Substitutions in an antibody Fv modelled against methylated-DNA--[protein]-cysteine S-methyltransferase

Target methyltransferase: MANEIVYGFAETPFGTIIVARTIDGICDLQFLGWNRMEVIHELASHWGVYTPTTQNDLMADTVKRVIFDEYDHPLKLDLQGTDFQKKVWSELLKVKKGETLSYQELAERIDQPKAVRAVASAVAENRIAMLVPCHRIIHKDGTTGEYHWGRELKKQLLEWEKKTVDNA

Starting Fv: VH: EVQLVQSGAEVKKPGESLKISCKGSGYSFELNGIGWVRQMPGKGLEWMGIIYPFFNYIRYSPSFQGQVTISADKSITTAYLQWSSLKASDTAMYYCARVSKKIKADYWGQGTLVTVSS VL: DIVMTQTPLSSPVTLGQPASISCRSSQSFEGDYVIPLISWLQQRPGQPPRLLIYDVSNRFSGVPDRFSGSGAGTDFTLKISRVEAEDVGVYYCMQDFNDLFTFGGGTKVEIK

The predicted pose of the binder on its target:
């Protein structure tokens, strides 16, 4: 069985990102804040059963360009999780740049209106920033809420996305 | 129409400071990058660095890191290139170029000639 | 840290004849999830550079169809199918990697 993992680093206006892929697609994308070694260590621990491990920063740069420069380059995603998590993340993929949903609305879209806490947990457990757009899920009252990579970053991403769409 | 208009030519002495400008118009200034390019007399093009004004995100080429300062003022849609202490080797033509989302260096300013002589 | 090497340094060409300019990258732009962000610029005498080709092969707005770009991996080419007097100048390849842009050394096209 081919268990290769390819990872790389790219610089973005929001900071450095680490990107990882398997043969099946992009499996991890994380912002490296002040605790970059902790993020790298966690990623290495999580994917540690994958061998060989190869560094390719050109791959990461391409993914960065698709996200921030809107290059039309198809990316496959390797969503690894429970059936429930994948159902939540698949619905997240339909939320477009410049749009937001509440956690309640997301729960309703997957026909699980009573499972708002479980939906919020699945959103928070997303490993693939931006490509699985968990930053687009906010509270019903319009407040931003928490984000795995920081509340201020989520706010900045939402402002950038809205400005970009408004100028399109 | 996209336009980049640069400040006029400069004649300076070694050790003096200088700030040259690039004013962008006809597009969303803050959502696009402005890069700076040096061309020494009779030589090729050298990328100095880039700023994305919305983020105040600045990235310098390694050979220019610490040698110049790149900045922008979004309120007047203007990017700047600045030296604290000019050297004779800074004598060159300096261009600004727009870096849009999908097309890199798509529009260029007219250039600013900087002459540094004692 | 990518280096772009252009050849030839000078290309004297008879009017109406083709010209071909090569650019070689120190790193290969091949493999899964890799986009070659290669552009070509023209600088006429006494003028700023202008964009001709972006993303290897796409002509920029207003660029005549006698200009074409191609390439893959480490090797990229700009072709002028029939050189005209207005094509005199210096041509540069340019790449963008990790928010660092680098230029080839330039190729001077002249009429002989």

Binder residues are marked HC (heavy chain) or LC (light chain), and unmarked residues belong to the target. Numbering is sequential along each chain. The site centres on the target helix spanning Asp57 to Asp69 and the loop after it, which face CDR-L1, CDR-L3 and CDR-H3. CDR-H2 meets Glu11 to Phe14 and, with CDR-H1, the helix carrying Trp160 and Lys163. All structures and effects come from comparing computed models, and none was measured.

Round 1 tests LC Ile35Asn, which is expected to reduce affinity relative to the start. In CDR-L1, the isoleucine rests against Thr62, Tyr71 and His73, and its backbone hydrogen-bonds to Thr62. The asparagine cannot be placed reliably, but a polar amide plausibly suits this partly aromatic patch less well than a hydrocarbon does.

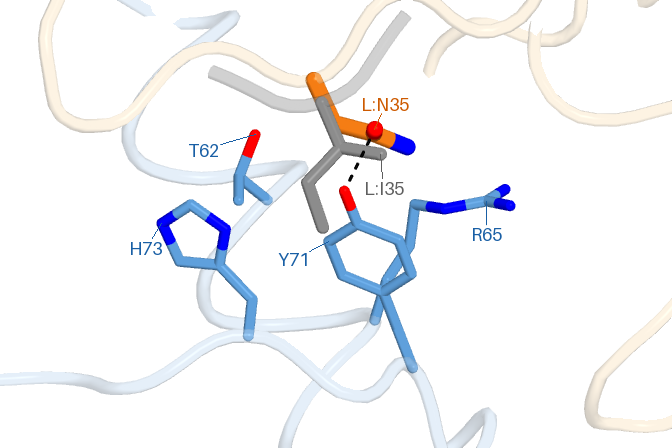
LC Ile35Asn is shown with Thr62, Arg65, Tyr71 and His73, with the old side chain gray, the new one orange and target residues blue. The close-ups each come from a single predicted structure, whose polar contacts are dashed; only those that persist from model to model count as bonds in the text.

In round 2, LC Asp99Ala lowers predicted affinity, so the start remains the best design so far. This CDR-L3 aspartate forms a salt bridge with Lys64. The alanine's position is uncertain, but it has no charge to offer the lysine, which probably accounts for the loss.

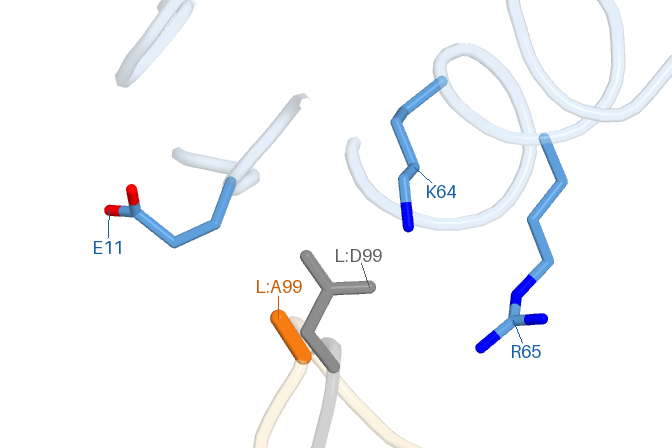
LC Asp99Ala is shown with Glu11, Lys64 and Arg65.

Round 3 introduces HC Tyr57Trp, which is expected to enhance affinity greatly and is carried forward. The CDR-H2 tyrosine lies against Thr12 and Pro13, and the tryptophan extends that contact to Glu11. Its larger ring system probably covers this stretch more fully. Elsewhere, LC Tyr33 gains contact with Ile26 and LC Asn98 gains a hydrogen bond to Lys64, which may also contribute.

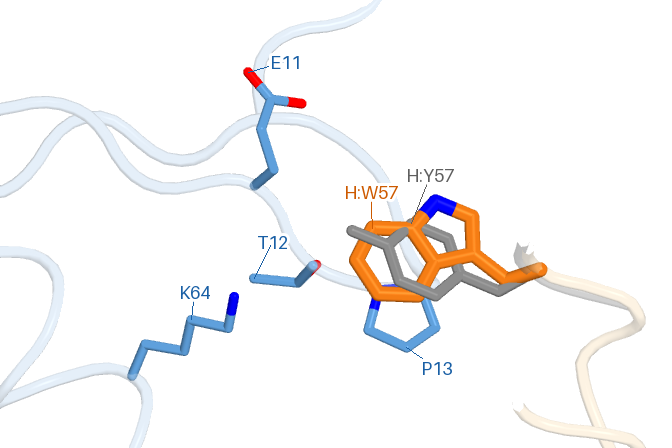
HC Tyr57Trp appears beside Glu11, Thr12, Pro13 and Lys64.

LC Asp96Ser, in round 4, is expected to reduce affinity sharply against the best design so far. The swap removes a CDR-L3 salt bridge to Arg65 on the central helix, and the model leaves the serine's placement unresolved. A short, neutral hydroxyl appears to be a poor substitute for the carboxylate.

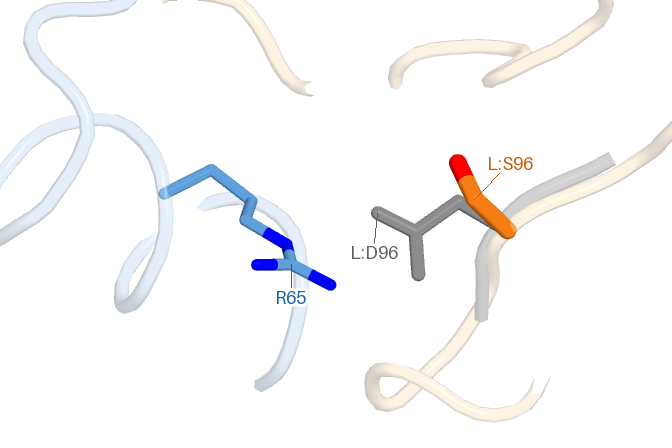
LC Asp96Ser appears beside Arg65.

Round 5 tests LC Ile35Leu, which leaves predicted affinity about the same and is not kept. Leucine preserves the contacts with Thr62, Tyr71 and His73, including the backbone hydrogen bond. The backbone of LC Asp96 gains a bond to Arg65, while that of LC Asp32 loses one to His73 and LC Leu37 parts from Tyr71. Taken with the asparagine result, this suggests that hydrophobic character matters more here than exact branching.

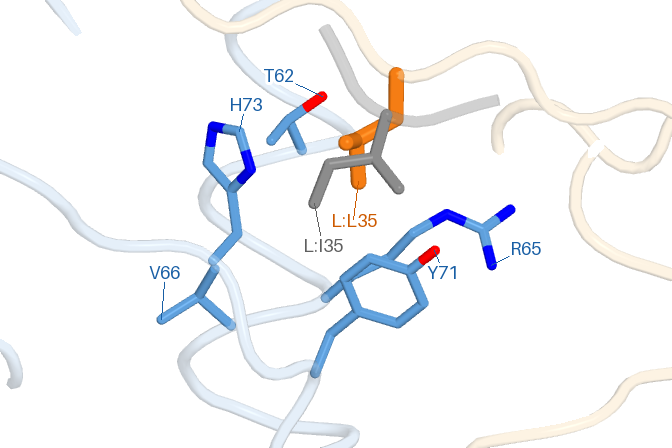
LC Ile35Leu is drawn with Thr62, Arg65, Val66, Tyr71 and His73.

With LC Phe29Val in round 6, a large reduction in affinity is expected. Both side chains touch Leu58 from CDR-L1, so the contacts alone do not explain the result. The aromatic ring may cover the leucine better or support the shape of the loop.

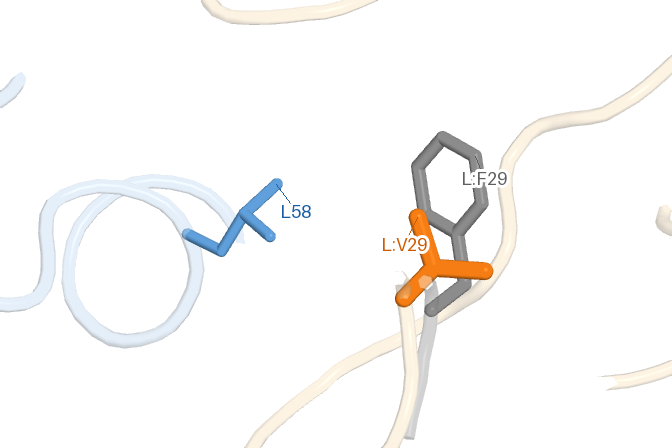
LC Phe29Val is drawn with Leu58.

Round 7 introduces LC Asn98Tyr, and predicted affinity falls steeply. The CDR-L3 asparagine hydrogen-bonds to Lys64 and to the backbone of Glu11. Tyrosine loses both bonds but keeps its own backbone bond to Asp61, bonds to the backbone of Phe9, and lies against Phe9, Ala10, Asp57 and Asp61. The LC Asp32 bond to His73 also disappears, while HC Lys101 gains packing with Glu70. The added surface apparently cannot replace the small amide's polar links.

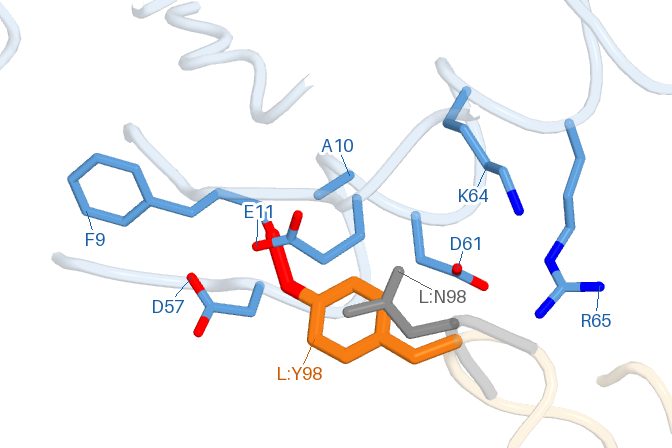
LC Asn98Tyr is shown among Phe9, Ala10, Glu11, Asp57, Asp61, Lys64 and Arg65.

In round 8, HC Lys104Arg is expected to enhance affinity, and it joins the best design so far. Either residue at this CDR-H3 position forms a salt bridge with Asp69 while sitting near the like charge of Arg65. The unchanged partners leave the gain unexplained, although arginine's broad guanidinium group may engage the carboxylate with better geometry.

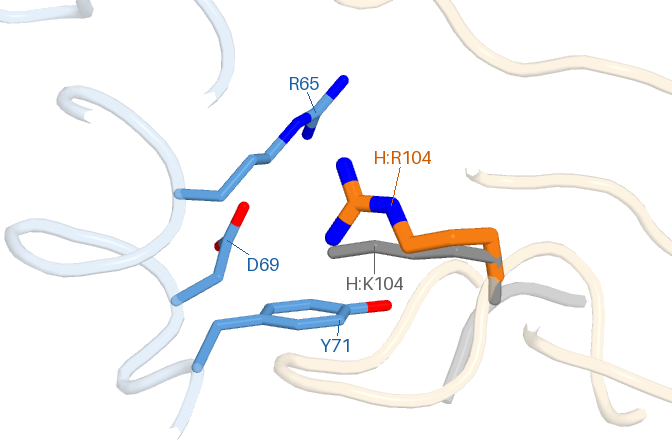
HC Lys104Arg is shown with Arg65, Asp69 and Tyr71.

Little change in affinity is expected from LC Tyr33Phe in round 9, and the tyrosine stays. Both CDR-L1 residues contact Arg21, Met59 and Leu75 and bond through their backbone to Thr62. Phenylalanine touches Gly25 in place of Ile26, and HC Lys102 loses its hydrogen bond to the Glu70 backbone. The ring's hydroxyl therefore seems dispensable.

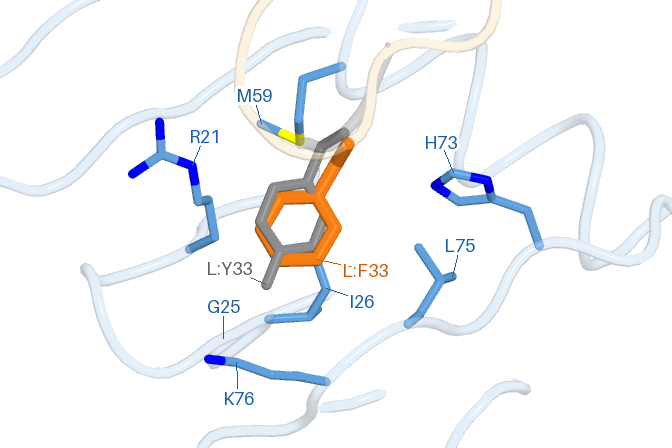
LC Tyr33Phe appears among Arg21, Gly25, Ile26, Met59, His73, Leu75 and Lys76.

Round 10 tests HC Arg104Phe, which is expected to reduce affinity greatly. The salt bridge to Asp69 disappears, and the ring finds no stable partner on the target. HC Lys102 again loses its bond to Glu70. Since lysine and arginine both pair with Asp69, that attraction seems to outweigh any repulsion from Arg65.

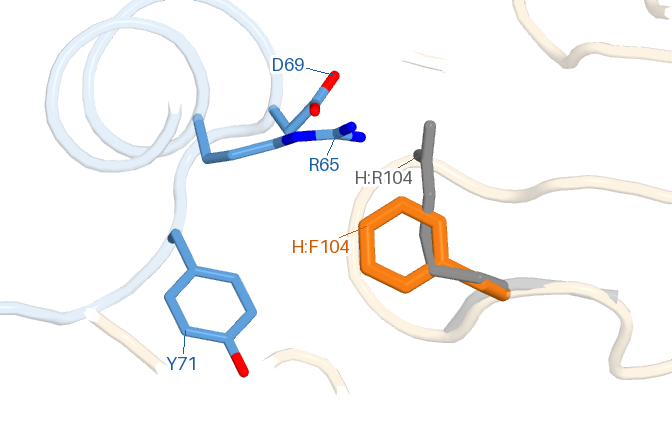
HC Arg104Phe appears beside Arg65, Asp69 and Tyr71.

LC Asp96Thr, in round 11, brings a large drop in predicted affinity. Threonine gives up the Arg65 salt bridge and only grazes Asp61. LC Asp55 also loses its hydrogen bond and packing with Tyr71, and HC Lys102 its bond to Glu70. As serine and threonine both fare poorly, the negative charge is probably what this position needs.

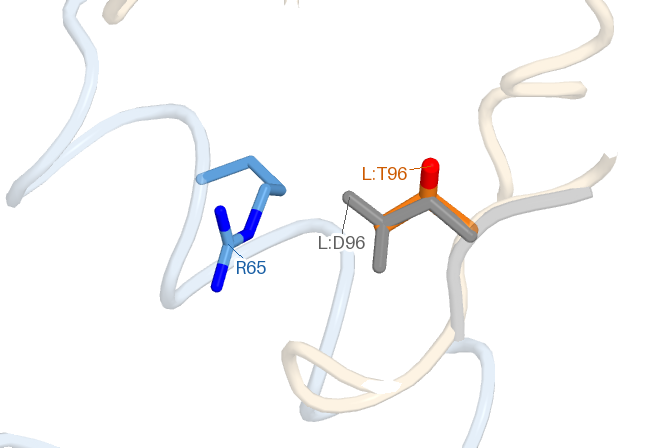
LC Asp96Thr is drawn with Arg65.

Round 12 introduces HC Phe54Tyr, which is expected to enhance affinity and is carried forward. Both CDR-H2 rings sit against Trp160 and Lys163, and the bond from HC Lys102 to Glu70 is lost, so no new contact accounts for the gain. A hydroxyl may suit the polar surroundings of Lys163. The result also suggests that losing the Glu70 bond was not the main cost in rounds 10 and 11.

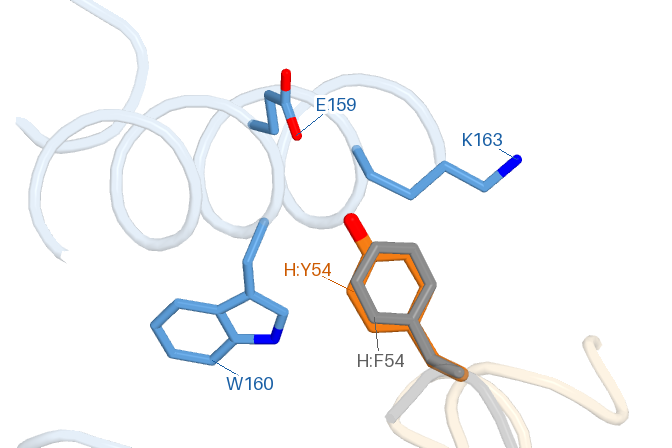
HC Phe54Tyr is drawn with Glu159, Trp160 and Lys163.

In round 13, LC Phe97Val leaves expected affinity essentially level and is not adopted. The CDR-L3 phenylalanine spans Asp57, Leu58 and Asp61, while valine reaches only Leu58 and Asp61. LC Tyr33 meanwhile trades contact with Leu75 for Gly25. A smaller nonpolar side chain appears sufficient at LC position 97.

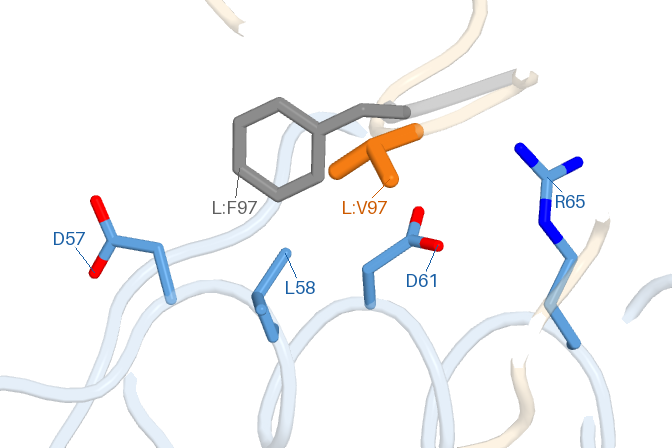
LC Phe97Val is shown with Asp57, Leu58, Asp61 and Arg65.

Round 14 tests HC Lys102Leu, with no appreciable effect on predicted affinity, and the lysine is retained. In CDR-H3, the lysine's backbone hydrogen bond to Tyr71 gives way to leucine packing against the same residue. The interactions may offset each other, and the positive charge seems to add little.

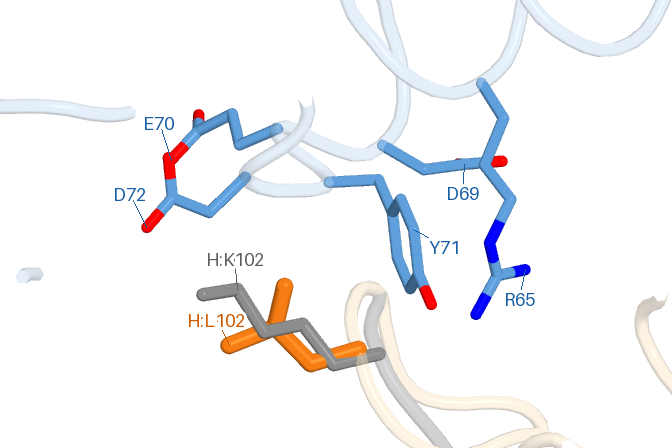
HC Lys102Leu is shown among Arg65, Asp69, Glu70, Tyr71 and Asp72.

HC Trp57Tyr, in round 15, is expected to reduce affinity substantially, so the tryptophan stays. The restored tyrosine still meets Thr12 and Pro13 but no longer reaches Glu11. This mirrors round 3 and suggests that the larger ring remains valuable alongside the later heavy-chain swaps.

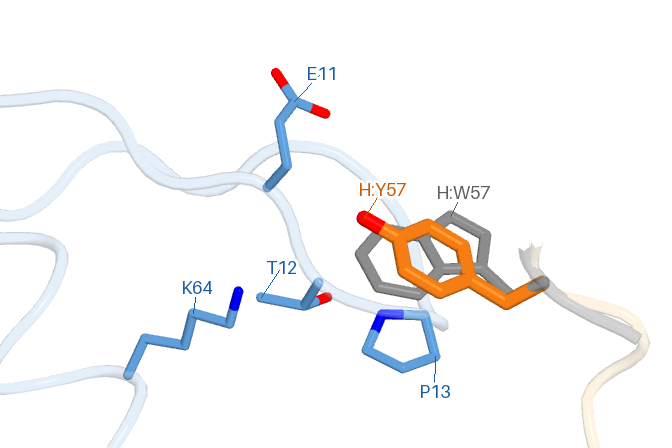
HC Trp57Tyr appears beside Glu11, Thr12, Pro13 and Lys64.

The best design overall is HC Phe54Tyr + HC Tyr57Trp + HC Lys104Arg, with the light chain unchanged. Its interface is modelled with confidence, and its expected affinity is far above that of the start.

Final Fv: VH: EVQLVQSGAEVKKPGESLKISCKGSGYSFELNGIGWVRQMPGKGLEWMGIIYPYFNWIRYSPSFQGQVTISADKSITTAYLQWSSLKASDTAMYYCARVSKKIRADYWGQGTLVTVSS VL: DIVMTQTPLSSPVTLGQPASISCRSSQSFEGDYVIPLISWLQQRPGQPPRLLIYDVSNRFSGVPDRFSGSGAGTDFTLKISRVEAEDVGVYYCMQDFNDLFTFGGGTKVEIK

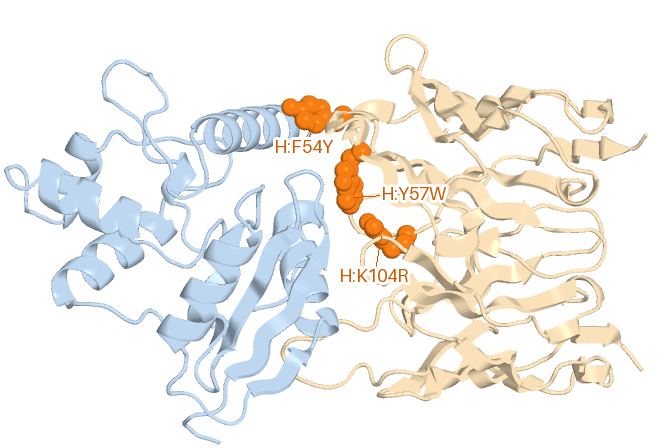
The whole final complex is shown with the target pale blue, the binder pale orange and side chains that differ from the start as orange spheres.

Against this target, the predictions favor aromatic CDR-H2 side chains and complementary charges along the central helix. Tryptophan is preferred at HC 57, over Glu11 to Pro13, and tyrosine at HC 54, against Trp160 and Lys163. The helix is best matched by aspartates at LC 96 and LC 99, facing Arg65 and Lys64, and by a positive residue, preferably arginine, at HC 104, facing Asp69. The models also favor phenylalanine at LC 29, an aliphatic side chain at LC 35 and the hydrogen-bonding asparagine at LC 98. They tolerate phenylalanine at LC 33, valine at LC 97 and leucine at HC 102. They disfavor neutralizing the salt-bridge partners of the central helix, shrinking LC 29, making LC 35 polar or placing a bulky ring at LC 98.